# Shaping a minibinder against an exonuclease subunit

The target was the small subunit of exodeoxyribonuclease 7 from Neisseriaceae.

Target sequence: MTFEQALARLEIIAQSMQSQQPLDEALAAYTEGCELVKFCQTKLAEMEQKLQVLDNQKLKELNLDNE

Starting design: MSERERELRKLRALIERQRRALKAAIKAMEEIVESSSSSSSSESERRIVESLVSKMNYVDRAMEKAEDNPEVVITIARAILEAQILFLDFLILL

The predicted pose of the binder on its target:
Amino acid sequence: MTFEQALARLEIIAQSMQSQQPLDEALAAYTEGCELVKFCQTKLAEMEQKLQVLDNQKLKELNLDNE
Amino acid sequence: MSERERELRKLRALIERQRRALKAAIKAMEEIVESSSSSSSSESERRIVESLVSKMNYVDRAMEKAEDNPEVVITIARAILEAQILFLDFLILL
């Protein structure tokens, strides 16, 4: 599952509020939604860390040269 | 256009779609709260709607400032996910 796919699924879950839902469908949407949010939060943290690493790599070229 | 800029534009587009979907969901939630009789359960639902509206106002203002700043765009994405949590909390109260 990609970050884009997870957000697309969350979008569908958010759209479901526009119509009445039985309790079992609401519980399934809640469960899937929480898992998708956790996945997306993890992916955002990875993206942020990668951006910080890229900025630091200009300052850390000496570490790469030591290899 | 760099790969970094392309990925950032994709993230921004995804955030905008989520924002529109959540704003539509909030409108439906407001209608549900307004049709409810006064109760403690109804007050919990009302507080969630108020928090969601506040969160989405923040998102709207932050998106005006985001331009192509990746730190701002990631911050907005996190705010969208927090709004998703609030929406899910409302959903389970029903």
């Amino acid at each position: 599952m990609t970050f884009e796919q997870a957000l697309a699924r969350l979008e569908i879950i958010a759209q479901s509020m526009q119509s009445q839902q039985p309790l079992d469908e609401a519980l399934a949407a809640y469960t899937e939604g929480c898992e998708l949010v956790k996945f997306c939060q993890t992916k955002l943290a990875e993206m942020e860390q990668k951006l910080q690493v890229l900025d630091n790599q200009k300052l850390k070229e000496l570490n790469l040269d030591n290899e | 256009m760099s790969e970094r800029e392309r990925e950032l534009r994709k993230l921004r587009a995804l955030i905008e779609r989520q924002r529109r979907a959540l704003k539509a969901a909030i409108k439906a939630m407001e209608e549900i709260v307004e049709s409810s009789s006064s109760s403690s359960s109804s007050e919990s639902e009302r507080r969630i709607v108020e928090s969601l509206v506040s969160k989405m106002n923040y998102v709207d203002r932050a998106m005006e400032k985001a331009e192509d700043n990746p730190e701002v765009v990631i911050t907005i994405a996190r705010a969208i996910l927090e709004a998703q949590i609030l929406f899910l909390d409302f959903l389970i109260l029903l």

This 94-residue binder lay against the target's helices through its own first and third helices. In helix 1, Leu11 and Leu14 rested on the target's Phe3, while Lys10 and Arg17 formed salt bridges with the target's Glu4 and Glu11. Helix 3 ran along the target from Glu48 to Leu27, presenting mostly hydrophobic side chains.

All structures and binding changes here are a computational model's predictions, not observations. Each design was made from the running best and compared with it; replaced residues always belong to the binder.

## Arg78Lys and Leu91Phe

The first design put lysine in place of Arg78, which paired with the target's Glu48, and phenylalanine in place of Leu91, which grazed the target around Met17 and Tyr30. Predicted binding was weaker. No reliable pose emerged, leaving the cause unclear.

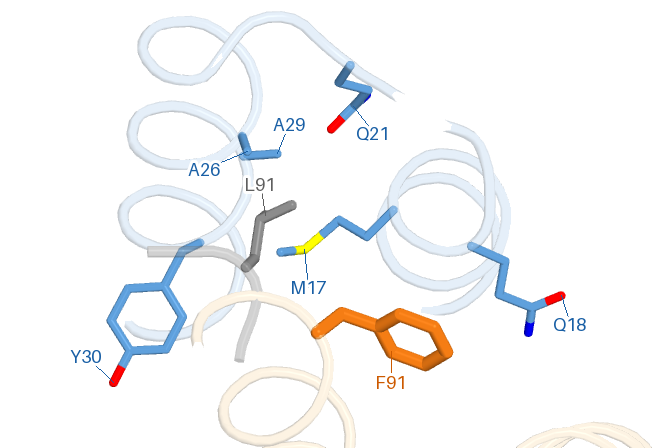
Phenylalanine in place of Leu91 near the target's Met17 and Tyr30, with the old side chain gray, the new one orange and target residues blue. Throughout, dashed lines are the polar contacts of just the one model drawn; a bond that most other predictions lack is treated as absent in the text.

## Leu11Gly, Ile32Met and Leu88Ser

Glycine went in place of Leu11, methionine in place of Ile32 and serine in place of Leu88. Leu11 had contacted the target's Phe3 and Met47, Ile32 had brushed its Met17, and Leu88 had covered its Tyr30, Gly33 and Cys34. The design underperformed in silico and had no dependable pose. Losing both leucines plausibly removed too much hydrophobic surface.

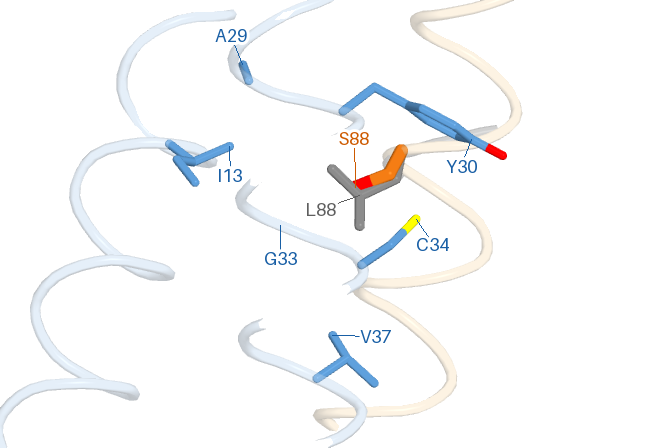
Serine in place of Leu88, overlaid on the earlier pose near the target's Tyr30, Gly33 and Cys34.

## Ala13Arg

Arginine in place of Ala13, a helix 1 residue without steady target contact, was predicted to be neutral. The longer side chain found no partner either.

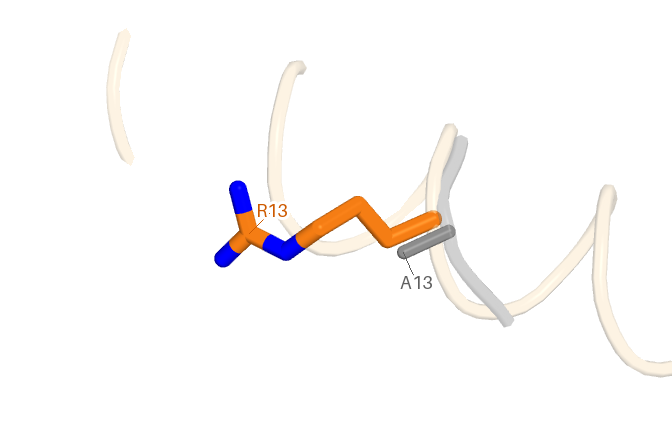
Arginine in place of Ala13, with no target residue close enough to draw.

## Lys10Arg, Ile85Trp and Leu88Val

This design had arginine in place of Lys10, tryptophan in place of Ile85 and valine in place of Leu88. The old residues met the target at Glu4, Val37 and the Tyr30 patch, respectively. Predicted binding was far weaker, with no trustworthy pose. Tryptophan may have crowded the interface while valine left a gap.

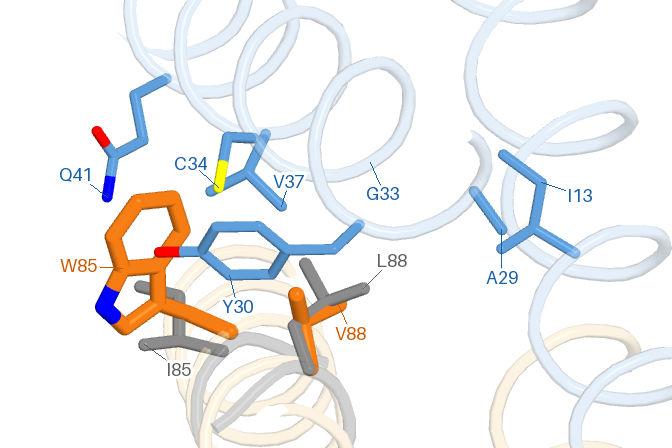
Valine in place of Leu88 and tryptophan in place of Ile85, near the target's Tyr30, Cys34 and Val37.

## Gln18Phe and Ala25Phe

Phenylalanine was introduced in place of both Gln18, which lay against the target's Leu7 and hydrogen-bonded to its backbone, and Ala25, which skimmed the target's Ala14 and Met17. By the model, the design was much less likely to bind, and its placement was uncertain. The rings may have been too bulky, and neither could supply that hydrogen bond.

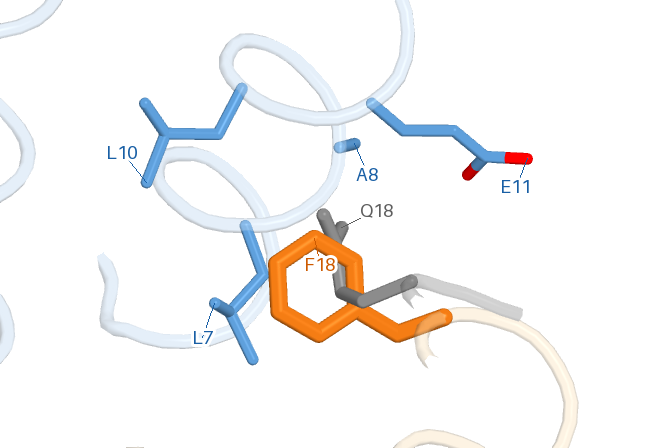
Phenylalanine in place of Gln18, overlaid on the earlier pose near the target's Leu7 and Glu11.

## Arg78Glu

Glutamate in place of Arg78 reversed the charge that paired with the target's Glu48. Predicted binding was about unchanged. Two negative groups now sat close together without evident penalty, suggesting that the salt bridge contributed little.

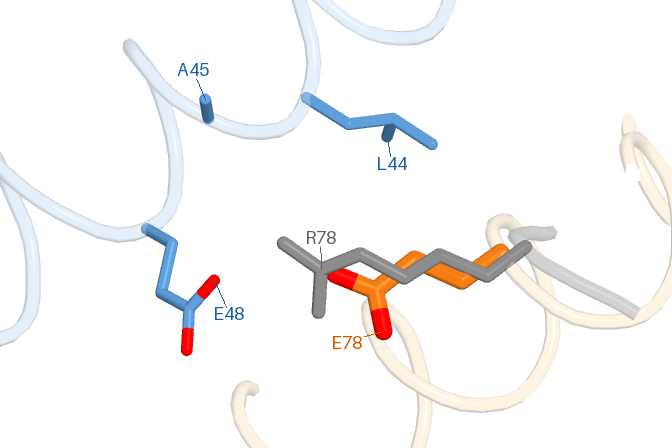
Glutamate in place of Arg78, near the target's Leu44, Ala45 and Glu48.

## Ile92Leu

Near the end of helix 3, leucine went in place of Ile92, which rested on the target's Leu27 and Tyr30. The design outperformed the start in silico and became the running best. Leucine kept the same partners, and the binder's Glu71 drew near the target's like-charged Asp55. These contacts do not explain the gain, though leucine generally suits helices better than isoleucine does.

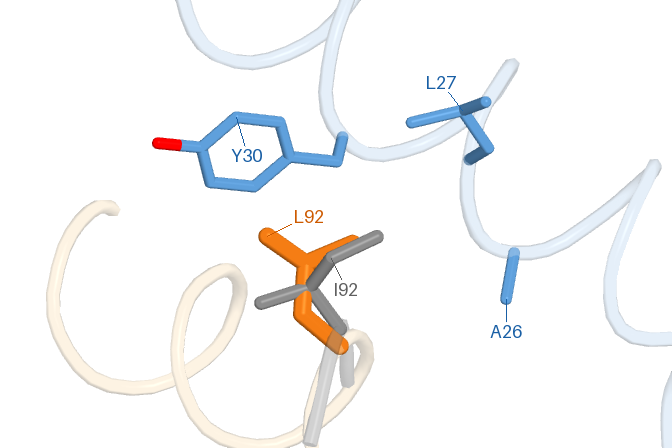
Leucine in place of Ile92, beside the target's Ala26, Leu27 and Tyr30.

## Leu22Ala and Phe87Val

Alanine in place of Leu22, which just reached the target's Ala14, accompanied valine in place of Phe87, which covered the target's Ile13, Ala14 and Met17. The pair was predicted to be deleterious. Ala22 lost contact, Val87 only grazed the target's Ala14, and the binder's Met29, Phe90 and Leu94 left the target's Met17. Thinner packing probably outweighed a new hydrogen bond from Asp89 to the target's Tyr30.

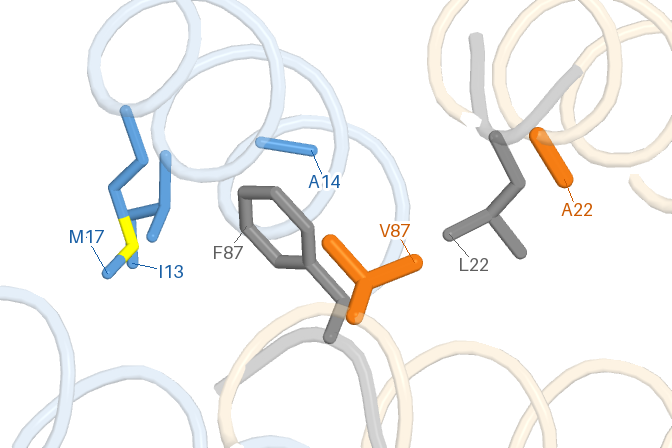
Valine in place of Phe87 and alanine in place of Leu22, near the target's Ile13, Ala14 and Met17.

## Arg78Leu, Phe90Asn and Leu94Glu

Leucine went in place of Arg78, the partner of the target's Glu48, with asparagine in place of Phe90 and glutamate in place of Leu94, both of which touched the target's Met17. The design was predicted to bind worse. It adopted another pose, with Leu78 on the target's Ala14, Met17 and Gln18 and the new polar residues disengaged, perhaps because they suited methionine poorly.

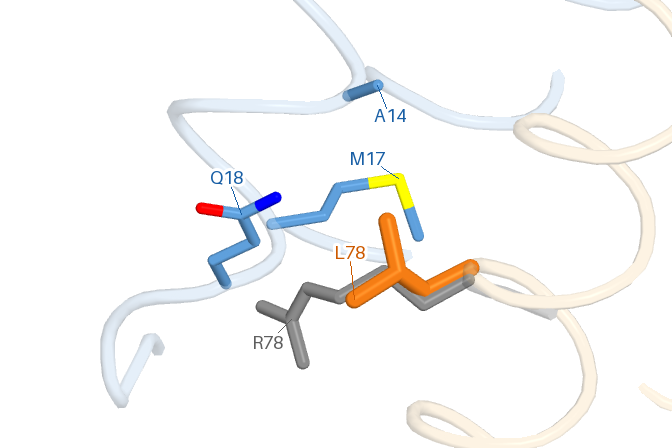
Leucine in place of Arg78 near the target's Ala14, Met17 and Gln18, with the old binder overlaid on the new pose.

## Ile74Arg

Arginine in place of Ile74, which leaned on the target's Glu48, made predicted binding far weaker. No credible pose remained. Despite the nearby acid, the site probably needed a nonpolar residue, since the target's Leu44, Met47 and Leu51 also bordered it.

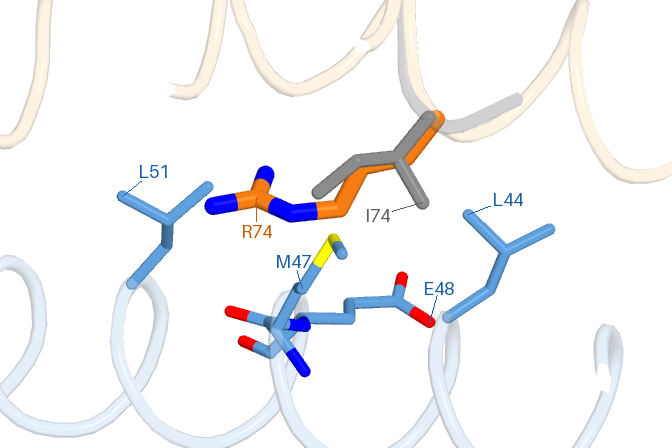
Arginine in place of Ile74, overlaid on the earlier pose near the target's Leu44, Met47, Glu48 and Leu51.

## Ile74Gln and Leu94Phe

Glutamine in place of Ile74, beside the target's Glu48, came with phenylalanine in place of Leu94, on the target's Met17. The design underperformed in silico. The binder relocated: Gln74 met the target's Ser19, Leu23 and Ala26 and hydrogen-bonded to its Gln21 backbone, while Phe94 brushed its Leu51. This fitted a nonpolar preference at position 74, without isolating it.

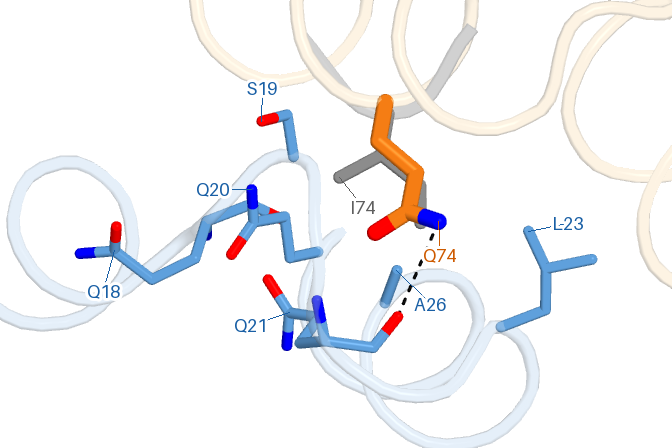
Glutamine in place of Ile74 near the target's Ser19, Gln21 and Leu23, with the old binder overlaid on the new pose.

## Glu7Met and Ala77Met

Methionine was put in place of both Glu7, which had no steady contact, and Ala77, which touched the target's Leu44. Predicted binding was far stronger, making this the running best. Met7 reached the target's Met47, and Met77 spanned its Phe3, Leu7 and Leu44. The binder's Lys10 engaged the target's Glu4, while Leu11 left the target's Leu44. The flexible side chains probably filled vacant hydrophobic space, although their shares could not be separated.

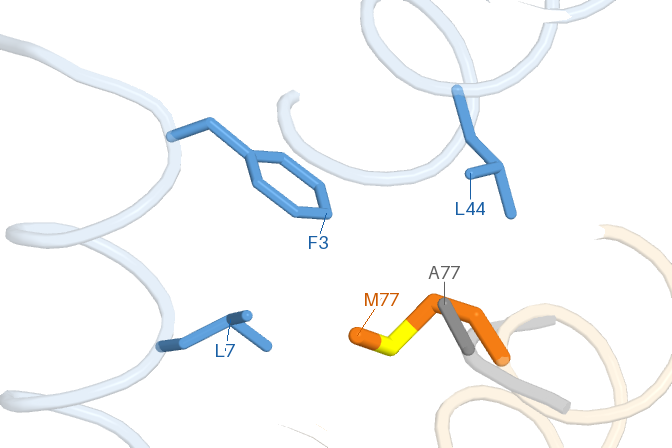
Methionine in place of Ala77, beside the target's Phe3, Leu7 and Leu44.

## Ala21Ile, Pro70Ser and Val73Leu

This design carried isoleucine in place of Ala21, serine in place of Pro70 and leucine in place of Val73. Ala21 had skimmed the target's Glu11 and Ala14, Pro70 had rested on its Leu51, and Val73 had no steady partner. The combination was predicted to be beneficial and became the running best.

Ile21 settled against the target's Glu11, Ser70 kept the target's Leu51 and hydrogen-bonded to its Asp55, and Leu73 stayed clear. The binder's Gln18 switched from the target's Leu7 to Glu11, Arg4 reached the target's Leu54, and Leu11 left the target's Phe3. The added packing and hydrogen bonding may both have helped.

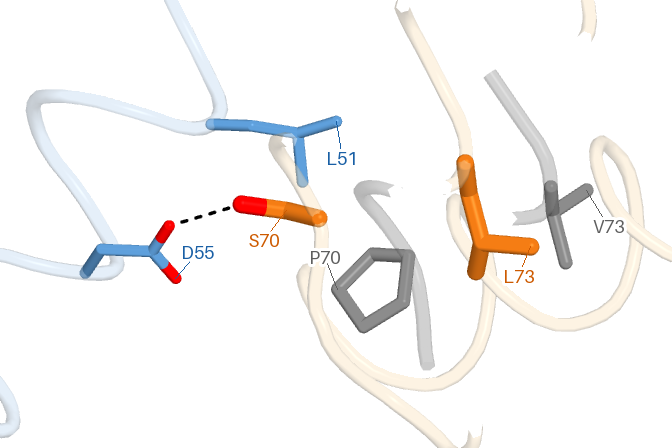
Serine in place of Pro70 and leucine in place of Val73, with the target's Leu51 and Asp55.

## Glu3Leu, Lys10Phe and Asp89Ile

Leucine went in place of Glu3, phenylalanine in place of Lys10 and isoleucine in place of Asp89. The old residues formed salt bridges with the target's Lys50 and Glu4 and a hydrogen bond with its Tyr30, respectively. The design was predicted to bind far worse. The pose changed and no replacement held a contact, suggesting that those polar pairings had helped to orient the binder.

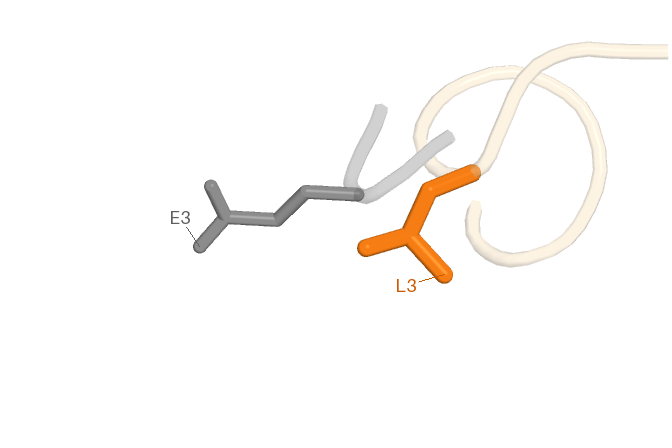
Leucine in place of Glu3, with the old binder overlaid on the new pose and no target residue close enough to draw.

## Leu8Ala, Arg17Phe and Ile85Met

Here alanine stood in place of Leu8, phenylalanine in place of Arg17 and methionine in place of Ile85, whose respective target partners were Leu51, Glu11 and Val37. Binding was less likely, by the model. Ala8 and Phe17 made no steady contact, and Met85 moved to the target's Cys34. Lost packing and the missing salt bridge to Glu11 were plausible causes.

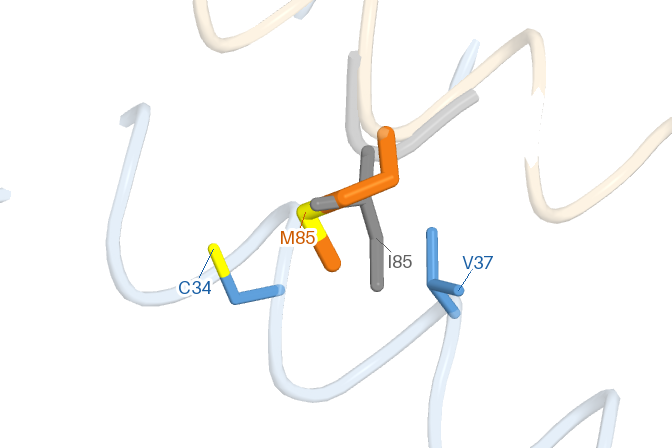
Methionine in place of Ile85, near the target's Cys34 and Val37.

## Met7Ile and Ala79Thr

Isoleucine in place of Met7, which now lay on the target's Met47, Lys50 and Leu51, was combined with threonine in place of Ala79, which had no steady contact. The design performed about equally in silico. Ile7 kept those partners and Thr79 gained none, so either aliphatic side chain seemed to serve at position 7.

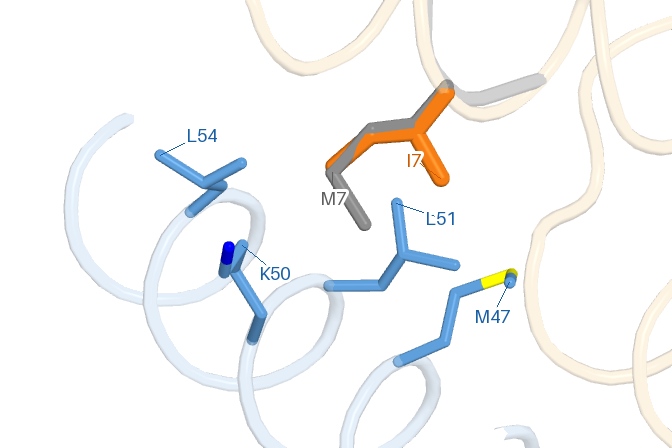
Isoleucine in place of Met7, beside the target's Met47, Lys50 and Leu51.

## Met7Trp and Arg78Trp

Tryptophan went in place of both Met7, on the target's Met47, Lys50 and Leu51, and Arg78, paired with its Glu48. Predicted binding was much weaker. The pose shifted, with Trp7 on the target's Leu44 and Met47 and Trp78 on its Gln41. The binder's Glu3 and Arg4 lost the target's Leu54, suggesting that the added bulk displaced helix 1.

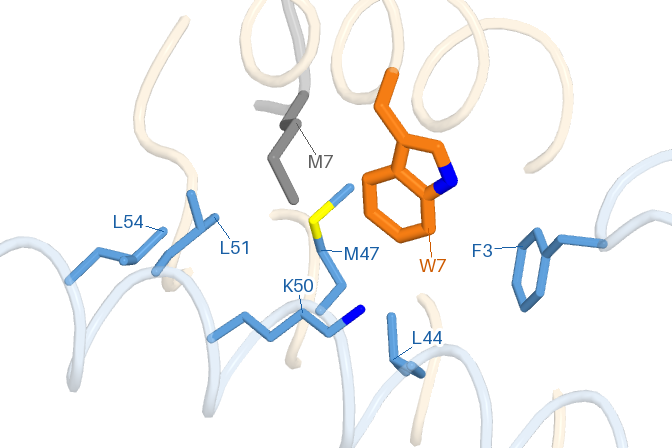
Tryptophan in place of Met7, near the target's Leu44, Met47 and Leu51.

## Ser42Ala and Phe87Ile

Alanine in place of Ser42, a helix 2 residue without steady contact, accompanied isoleucine in place of Phe87, which rested on the target's Ala14. The design was predicted to bind worse. Ala42 made no contact, Ile87 scarcely reached the target's Ala14, and the binder's Leu88 and Leu92 lost the target's Leu10 and Ala26, respectively. Like valine, isoleucine was probably too small to replace the ring.

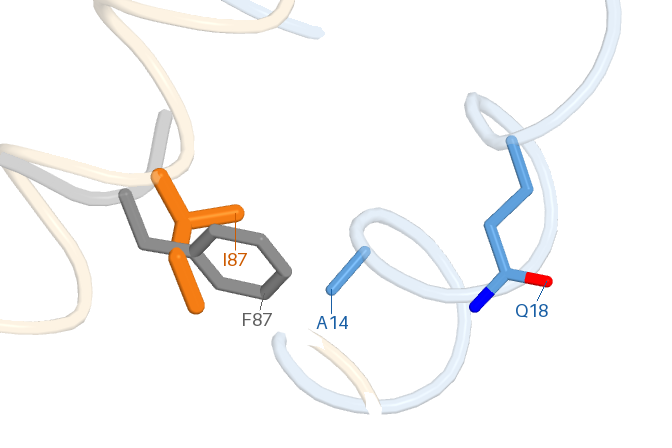
Isoleucine in place of Phe87, near the target's Ala14 and Gln18.

## Leu14Asn, Ile21Leu and Leu92Tyr

Asparagine went in place of Leu14, leucine in place of Ile21 and tyrosine in place of Leu92. Leu14 had covered the target's Phe3, Glu4 and Leu7, Ile21 its Glu11, and Leu92 its Ala26, Leu27 and Tyr30. The replacements were predicted to be neutral, and none was kept. In a different pose, Asn14 hydrogen-bonded to the target's Tyr30, Tyr92 met its Phe3, and Leu21 disengaged, so the tie said little about tolerance in the original arrangement.

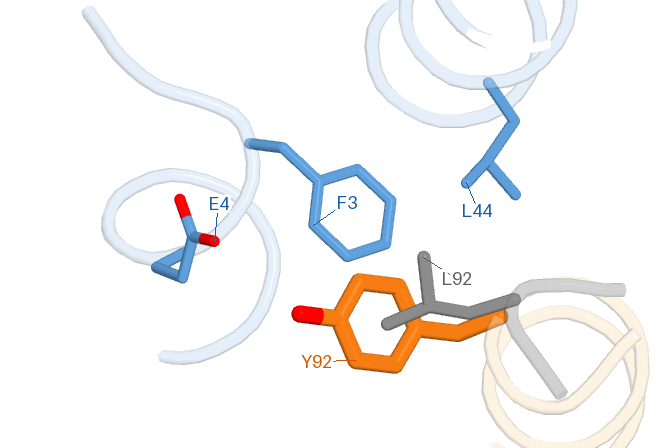
Tyrosine in place of Leu92 near the target's Phe3, Glu4 and Leu44, with the old binder overlaid on the new pose.

## What the target wants

The best design overall carried Met7, Ile21, Ser70, Leu73, Met77 and Leu92. It was predicted to bind far better than the start, with a confidently modelled interface.

Final design: MSERERMLRKLRALIERQRRILKAAIKAMEEIVESSSSSSSSESERRIVESLVSKMNYVDRAMEKAEDNSEVLITIMRAILEAQILFLDFLLLL

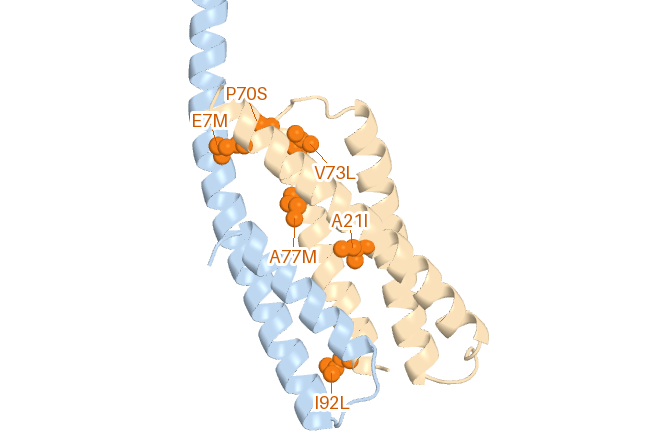
The final complex, with the target pale blue, the binder pale orange and side chains that differ from the start as orange spheres.

The predictions favored a long hydrophobic interface. At one end, that meant methionine or isoleucine at binder position 7, against the target's Met47 and Leu51, with Ile74 nearby and Met77 reaching the target's Phe3, Leu7 and Leu44. At the other, they favored Phe87 over the target's Ala14, and leucines at 88 and 92 around its Tyr30.

Polar partners accompanied this core: the binder's Glu3, Lys10, Arg17, Ser70 and Asp89 faced the target's Lys50, Glu4, Glu11, Asp55 and Tyr30, respectively, although none was tested alone. The charge at binder position 78 mattered little.

The predictions argued most directly against arginine at 74. Evidence from combined replacements also discouraged shrinking residues 87 or 88, forcing large aromatics into the interface, and trading the polar pairings for hydrophobic side chains.